Mutations in a nanobody designed against the sulfurtransferase GlpE

Target, the thiosulfate sulfurtransferase GlpE from Roseburia: MAFYTIYPRDIQNICFQKRVRVVDIREPQEYRKYHYPGAVNIPYSDEDSWCCRFSKYRPLLLYCEYGSTSLLAARKLGKEGYEVYTVIGGANAMQEQLRR

Starting nanobody (VHH): DVQLVESGGGLVQPGGSLRLSCAASGFTLGVLGEGWFRQAPGKEREFIGTIEISTGIIWYAVSEKGRFTISRDNSKNTLYLQMNSLRPEDTAVYYCARRDYIDDPDYEVYWGQGTLVTVSS

Structure prediction before any mutation:
């Protein structure tokens, strides 16, 4: 299995240790309101060509709003041979940590 | 070229305290974050904590249990790690690391050479 689920608290560690490309797969409207520092916005699509947007030179860290879409996307990319991390609870959970 | 230099390591008795420093130099397009890690002999490098530069938010590994405090002096471009209630299990080489923009949205991670902390009677 080529993908992993992580909690928001693990994102910094993964960024430093694995040098992941951080990808926000939400719509641009949500990305502009908030996004993880250094994240690129590549909105998710069911089209097969969506997964061709990614290079395999660095592992990927994906997040969506609540975690379900990025889990689906991570599974698809994992089957194509990418090393992929997906964030449990998505941007909503990531922002909840900031409020504490 | 970014350079990170740790200092402040040494021998300390159990229960003691130590403050590590990480001085950064070199050109950067911008800093995303800085952090502390450690590696004990025969173990994988372990996350201690990081500071996200744009927000000042600090993230700690659950395992440190509140004994360590990260701070930064922006005027000196220096990151600090305050370690209290030290135990023999804290013996390790301590590294600082920094995530820098190299192209938007791309970044790179730079590591220091490390400073040895030994906790022993």
């Amino acid at each position: 299995m080529a993908f992993y689920t992580i909690y928001p608290r693990d994102i910094q560690n993964i960024c430093f240790q694995k040098r992941v490309r951080v990808v926000d797969i939400r719509e641009p409207q949500e990305y502009r309101k908030y996004h993880y520092p250094g994240a690129v916005n590549i909105p998710y699509s069911d089209e097969d060509s969506w997964c061709c947007r990614f290079s395999k030179y660095r592992p990927l860290l994906l997040y969506c709003e609540y975690g379900s879409t990025s889990l689906l996307a991570a599974r698809k990319l994992g089957k194509e041979g990418y090393e992929v991390y997906t964030v449990i609870g998505g941007a909503n959970a990531m922002q909840e940590q900031l409020r504490r | 070229d970014v350079q990170l230099v740790e200092s402040g390591g040494g021998l300390v008795q159990p229960g003691g305290s130590l403050r590590l420093s990480c001085a950064a130099s070199g050109f950067t397009l911008g800093v995303l974050g800085e952090g502390w890690f450690r590696q004990a002999p025969g173990k994988e490098r372990e996350f201690i904590g990081t500071i996200e530069i744009s927000t000042g938010i600090i993230w700690y590994a659950v395992s440190e249990k509140g004994r360590f405090t990260i701070s930064r002096d922006n005027s000196k471009n220096t990151l600090y790690l305050q370690m209290n209630s030290l135990r023999p299990e804290d013996t390790a080489v301590y590294y600082c690391a920094r995530r820098d923009y190299i192209d938007d949205p791309d970044y790179e991670v730079y590591w220091g050479q490390g400073t040895l902390v030994t906790v022993s009677s």

The site on the target included a helical stretch bearing Q12, N13, C15, F16 and Q17, along with R19, V20 and R21 just beyond it. Target residues P37, G38, V40 and R58 added loop and strand surface, and Q97 and L98 came from a helix near the C terminus. Residues are numbered sequentially along each chain, not by an antibody scheme. All structures and outcomes described here were computed, and none was checked by experiment.

1. The first variant changed G to F at position 35, in CDR1, where the glycine only grazed target F16. The mutation was predicted to destabilize the complex severely, and the starting design remained the current lead. No reliable binding geometry emerged. An aromatic ring probably needed space that the target's own F16 ring already occupied.

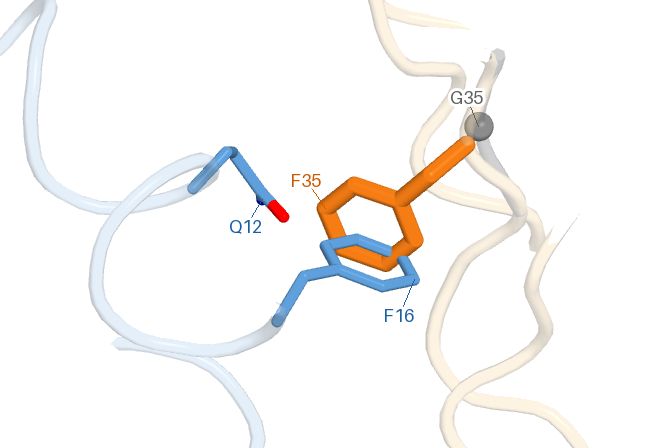
G35F is laid onto the earlier design's pose beside target Q12 and F16, with the old side chain in gray, the new one in orange and target residues in blue. Here and below, any dashes link polar atoms that lie close in one sampled model; the discussion ignores those that don't recur across predictions.

2. Two mutations were made together: L to S at position 32, in CDR1, and W to R at position 59, in CDR2. The leucine had rested against target P37, and the tryptophan against target R9, Q12, Q97 and L98. The pair was expected to reduce affinity greatly and was not kept. The nanobody could not be placed with confidence. Both mutations gave up hydrophobic surface, and the arginine may have been repelled by target R9, but their effects could not be separated.

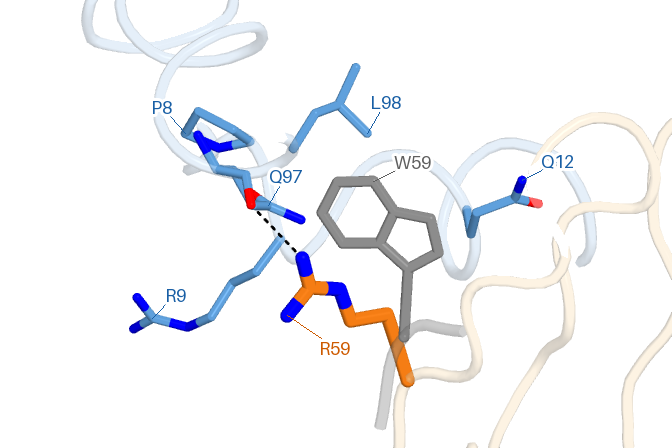
W59R is shown with target P8, R9, Q12, Q97 and L98.

3. In CDR3, D to L at position 106 replaced an aspartate that formed a salt bridge with target R58. This was predicted to be very harmful, and the aspartate stayed. The modelled complex was too uncertain to read, but leucine cannot pair with a positive charge, so loss of the salt bridge was a likely cause.

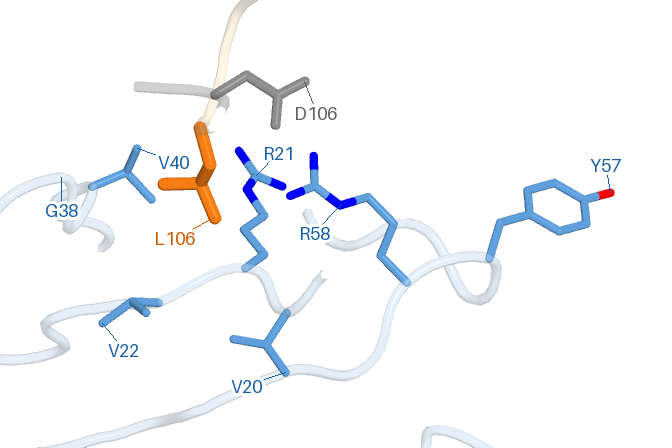
D106L is shown among target residues including R21, V40 and R58.

4. This variant combined L to T at position 32 with Y to A at position 107, in CDR3. The leucine had touched target P37. The tyrosine had lain against target R19 and V20 and hydrogen bonded to the backbone of C15 and V20, while its own backbone bonded to target R58. A large loss of affinity was predicted, and both mutations were dropped. No dependable pose was found. Removing the well-connected ring plausibly mattered, although the threonine may also have contributed.

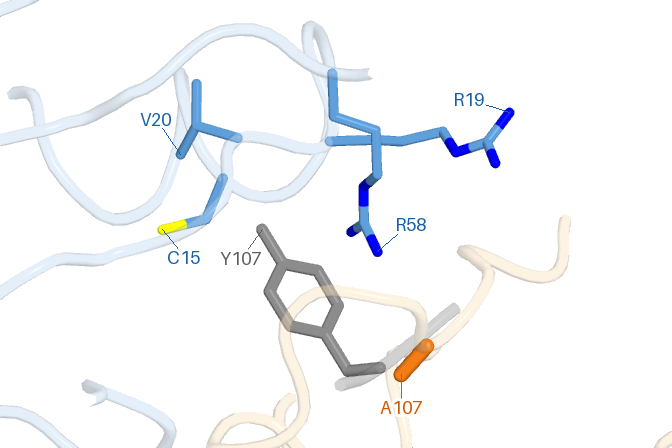
Y107A is overlaid on the earlier design's pose with target C15, R19, V20 and R58.

5. The mutation L to N at position 32 was made alone, altering the side chain that leaned on target P37. It was expected to reduce affinity, so the current lead was unchanged. The asparagine made no lasting contact. Binder R99 gained a hydrogen bond to target Q12, but the backbones of binder R45 and Y107 lost theirs to target Q17 and R58, respectively. The nonpolar proline ring seemed better matched by leucine than by a polar amide.

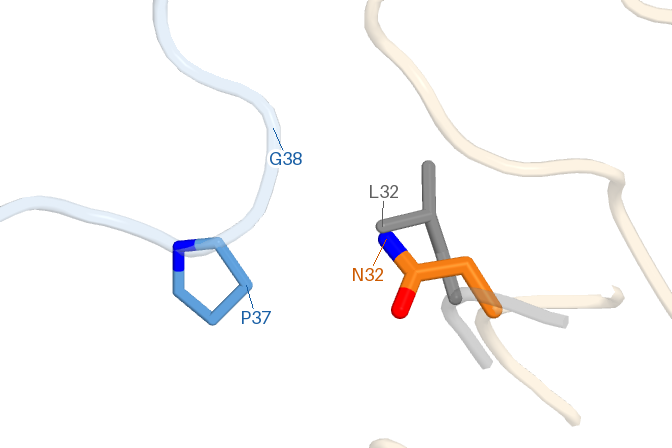
L32N is shown next to target P37 and G38.

6. Next came E to L at position 34, in CDR1, with R to V at position 99, in CDR3. The glutamate had only brushed target F16, whereas the arginine had packed against target C15 and F16. Together they were predicted to destabilize the complex greatly, and neither was retained. There was no trustworthy pose to inspect. Valine may have been too short to replace the arginine, but this variant could not assign the loss to either mutation.

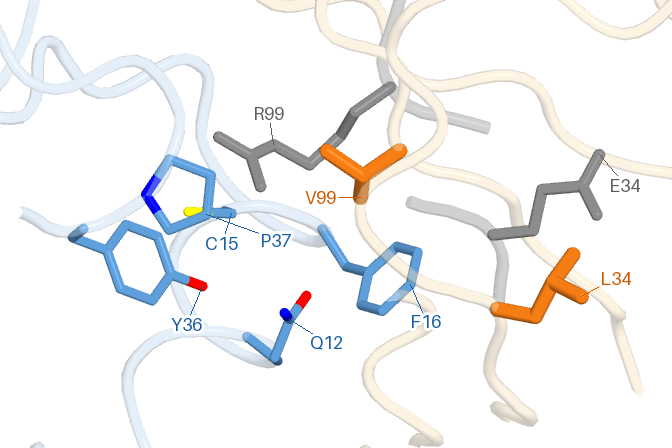
R99V and E34L are shown with target Q12, C15, F16, Y36 and P37.

7. In CDR2, T to L at position 50 changed a small residue that sat against target F16. The prediction was that this would be very harmful, and threonine was kept. The nanobody's placement became uncertain. Although leucine often pairs well with aromatic rings, the space beside F16 may have been too tight for it.

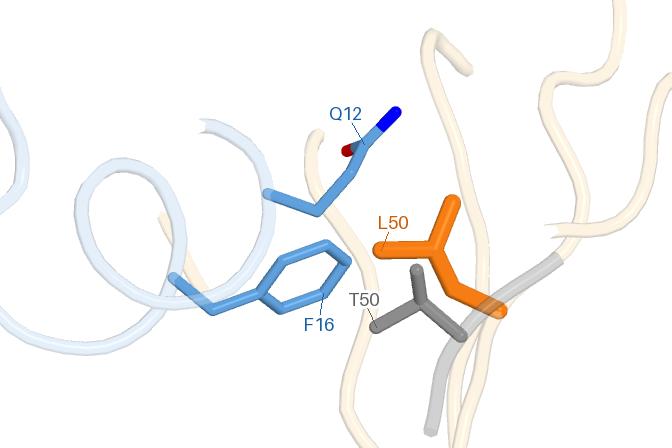
T50L is shown beside target Q12 and F16.

8. The same contact with target F16 was altered by T to F at position 50. Affinity was expected to fall sharply, leaving the current lead in place. Again no credible pose resulted. With both an aliphatic and an aromatic replacement disfavored, the position appeared to need threonine's small size, its hydroxyl group, or both.

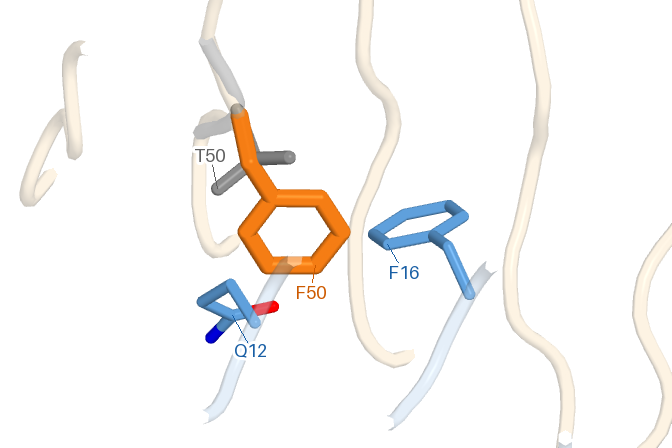
T50F is superimposed on the earlier design's pose near target Q12 and F16.

9. The mutation Y to Q at position 101 replaced a CDR3 ring that lay against target G38. It was predicted to be helpful, and this variant became the current lead. The glutamine had no persistent contact, but binder R99 gained a hydrogen bond to the backbone of target P37. The benefit may therefore have been indirect, with removal of the bulky ring letting the arginine reach the target loop.

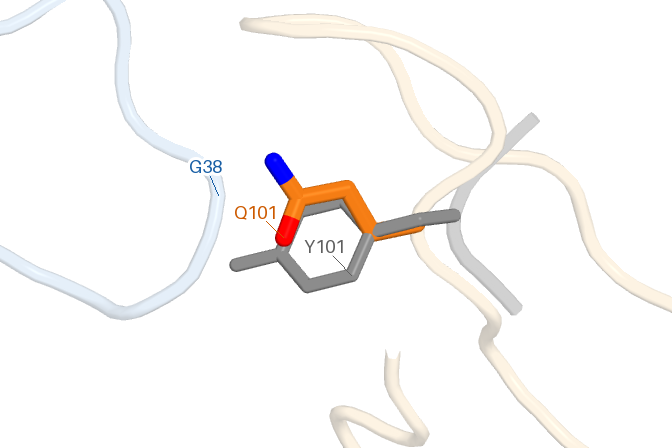
Y101Q is shown with target G38.

10. With binder Q101 carried forward, D to Q at position 106 was paired with Y to V at position 107. The aspartate had formed the salt bridge to target R58, and the tyrosine had engaged target C15, R19, V20 and R58. The variant was predicted to destabilize the complex severely and was set aside. Its contacts could not be established. Glutamine lacks the charge and valine lacks the ring and hydroxyl, so either or both could have been responsible.

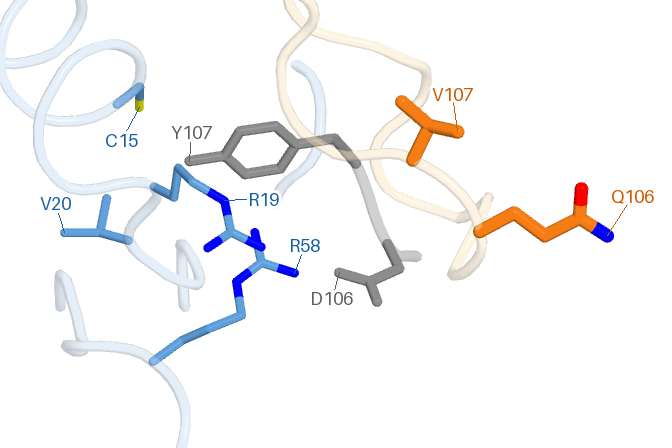
Y107V and D106Q are laid onto the earlier design's pose with target C15, R19, V20 and R58.

11. In CDR3, D to E at position 104 lengthened a side chain that had no consistent contact with the target. The mutation was expected to reduce affinity greatly and was rejected. No reliable complex was obtained, and the contacts did not explain why. One possibility was that the shorter aspartate helped set the shape of the loop.

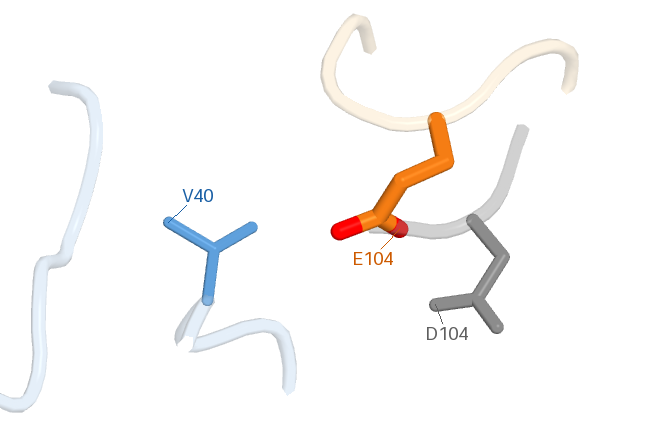
D104E is shown with target V40.

12. The mutation R to V at position 99 was now made on its own. In the current lead, the arginine touched target C15 and F16 and hydrogen bonded to the backbone of target P37. Valine was predicted to be very harmful and was not adopted. The binding geometry was unresolved, but a short, branched side chain probably could not reach the same surface, and it had no hydrogen bond donor to offer.

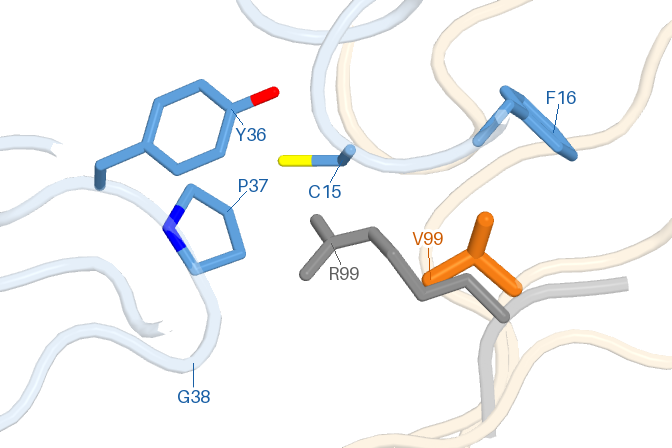
R99V is shown with target C15, F16, Y36, P37 and G38.

13. Further along CDR3, V to Q at position 109 replaced a residue nestled against target F16 and R19. A steep drop in affinity was expected, so valine was retained. The variant had no well-defined pose. A longer, polar side chain was presumably a poor substitute for compact hydrophobic packing against the ring.

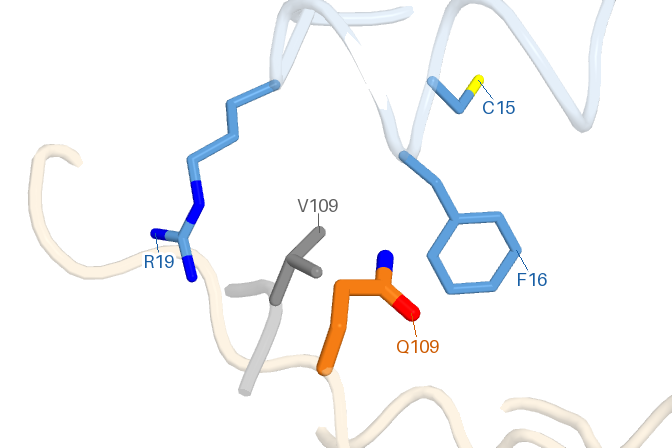
V109Q is shown near target C15, F16 and R19.

14. The single mutation Y to E at position 107 exchanged the ring that packed against target R19 and V20 and whose hydroxyl bonded to the target backbone. It was predicted to destabilize the complex greatly, and the current lead stood. No convincing pose was found, despite the nearby target arginines that might have attracted an acid. As with the alanine and valine variants, the result suggested that tyrosine's shape and hydrogen bonding mattered here.

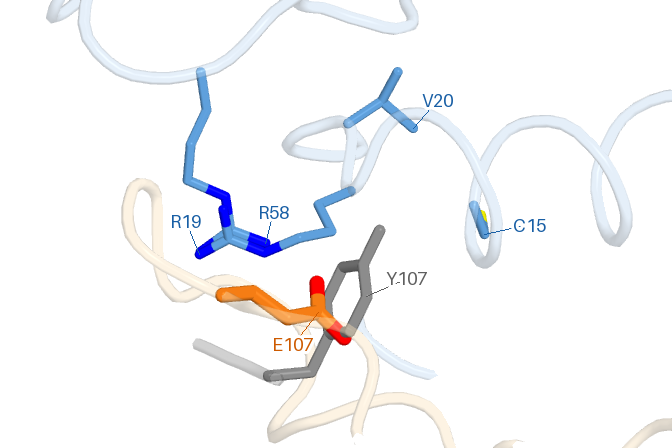
Y107E is overlaid on the earlier design's pose with target C15, R19, V20 and R58.

15. This variant joined G to R at position 30, in CDR1, with P to D at position 105, in CDR3. The glycine had made no regular contact, and the proline had rested on target V40. The pair was expected to enhance affinity greatly, and both mutations entered the current lead. Binder R30 had no stable partner on the target, while D105 kept the V40 contact and engaged target R21 through a salt bridge and a hydrogen bond from its own backbone. Binder D106 also packed against R21, and binder R45 added a hydrogen bond to target Q17. In exchange, binder W59 lost contact with target Q12, and Y107 lost its hydrogen bonds to target C15 and R58. Charge pairing with R21 was a plausible explanation, although neither mutation was tested alone.

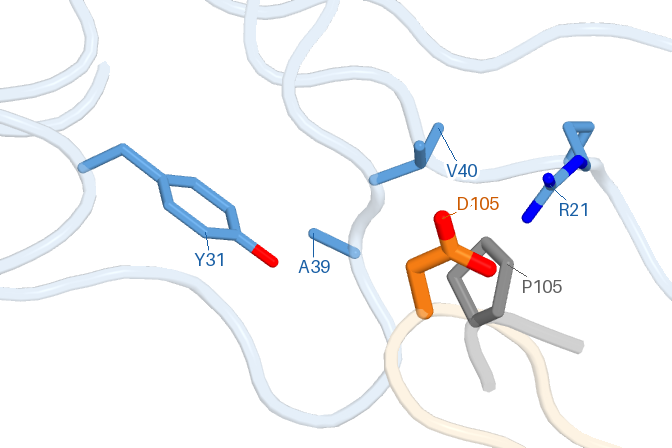
P105D is shown with target R21, Y31, A39 and V40.

16. The mutation R to L at position 99 replaced the arginine that now lay against target F16 and bonded to the backbone of target P37. It was predicted to be harmful and was not kept. Leucine packed against target Q12, C15 and F16, binder D106 gained a backbone hydrogen bond with target G38, and binder V109 touched target R19. However, the binder lost the D105 salt bridge to R21, the R45 side-chain bond to Q17 and the T50 packing on Q12. Leucine seemed to supply packing that valine could not, without replacing arginine's polar reach.

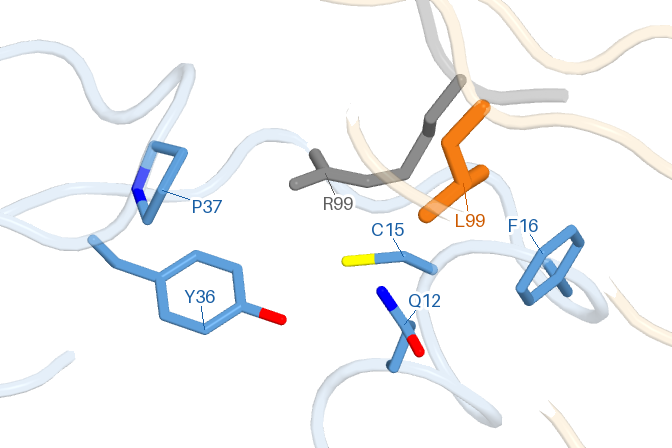
R99L is shown with target Q12, C15, F16, Y36 and P37.

The best design overall was variant 15, carrying G to R at position 30, Y to Q at position 101 and P to D at position 105. Its interface was modelled with confidence, and its predicted binding was far better than that of the starting design.

Final nanobody: DVQLVESGGGLVQPGGSLRLSCAASGFTLRVLGEGWFRQAPGKEREFIGTIEISTGIIWYAVSEKGRFTISRDNSKNTLYLQMNSLRPEDTAVYYCARRDQIDDDDYEVYWGQGTLVTVSS

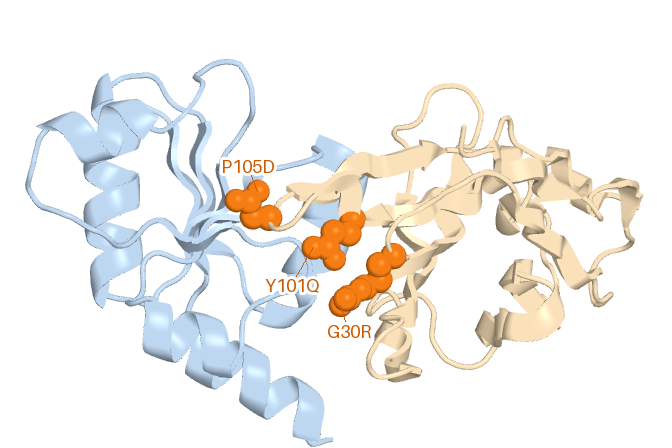
The whole final complex is shown with the target in pale blue, the binder in pale orange and the side chains that differ from the start as orange spheres.

Against this target, the predictions favored a close fit around target F16, supplied by binder F37, T50, A97, R99, V109 and W111. Near that ring they preferred glycine at 35, a small threonine at 50, a compact hydrophobic valine at 109 and a long arginine at 99 able to reach the target backbone. They also favored acidic CDR3 residues facing the target's arginines, with binder D105 paired to R21, D106 to R21 and R58, and E108 to R19, while Y107 provided packing and hydrogen bonding among them. Elsewhere, binder L32 covered target P37, I57 and W59 met target L98 and Q97, and framework R45 and F47 held target Q17 and N13. The predictions argued against added bulk at binder positions 35 and 50, polar amides at 32 and 109, shorter nonpolar side chains at 99, lengthening D104, and giving up the charge at 106 or the ring at 107. At position 101 they preferred glutamine to tyrosine, even though only the tyrosine steadily touched the target.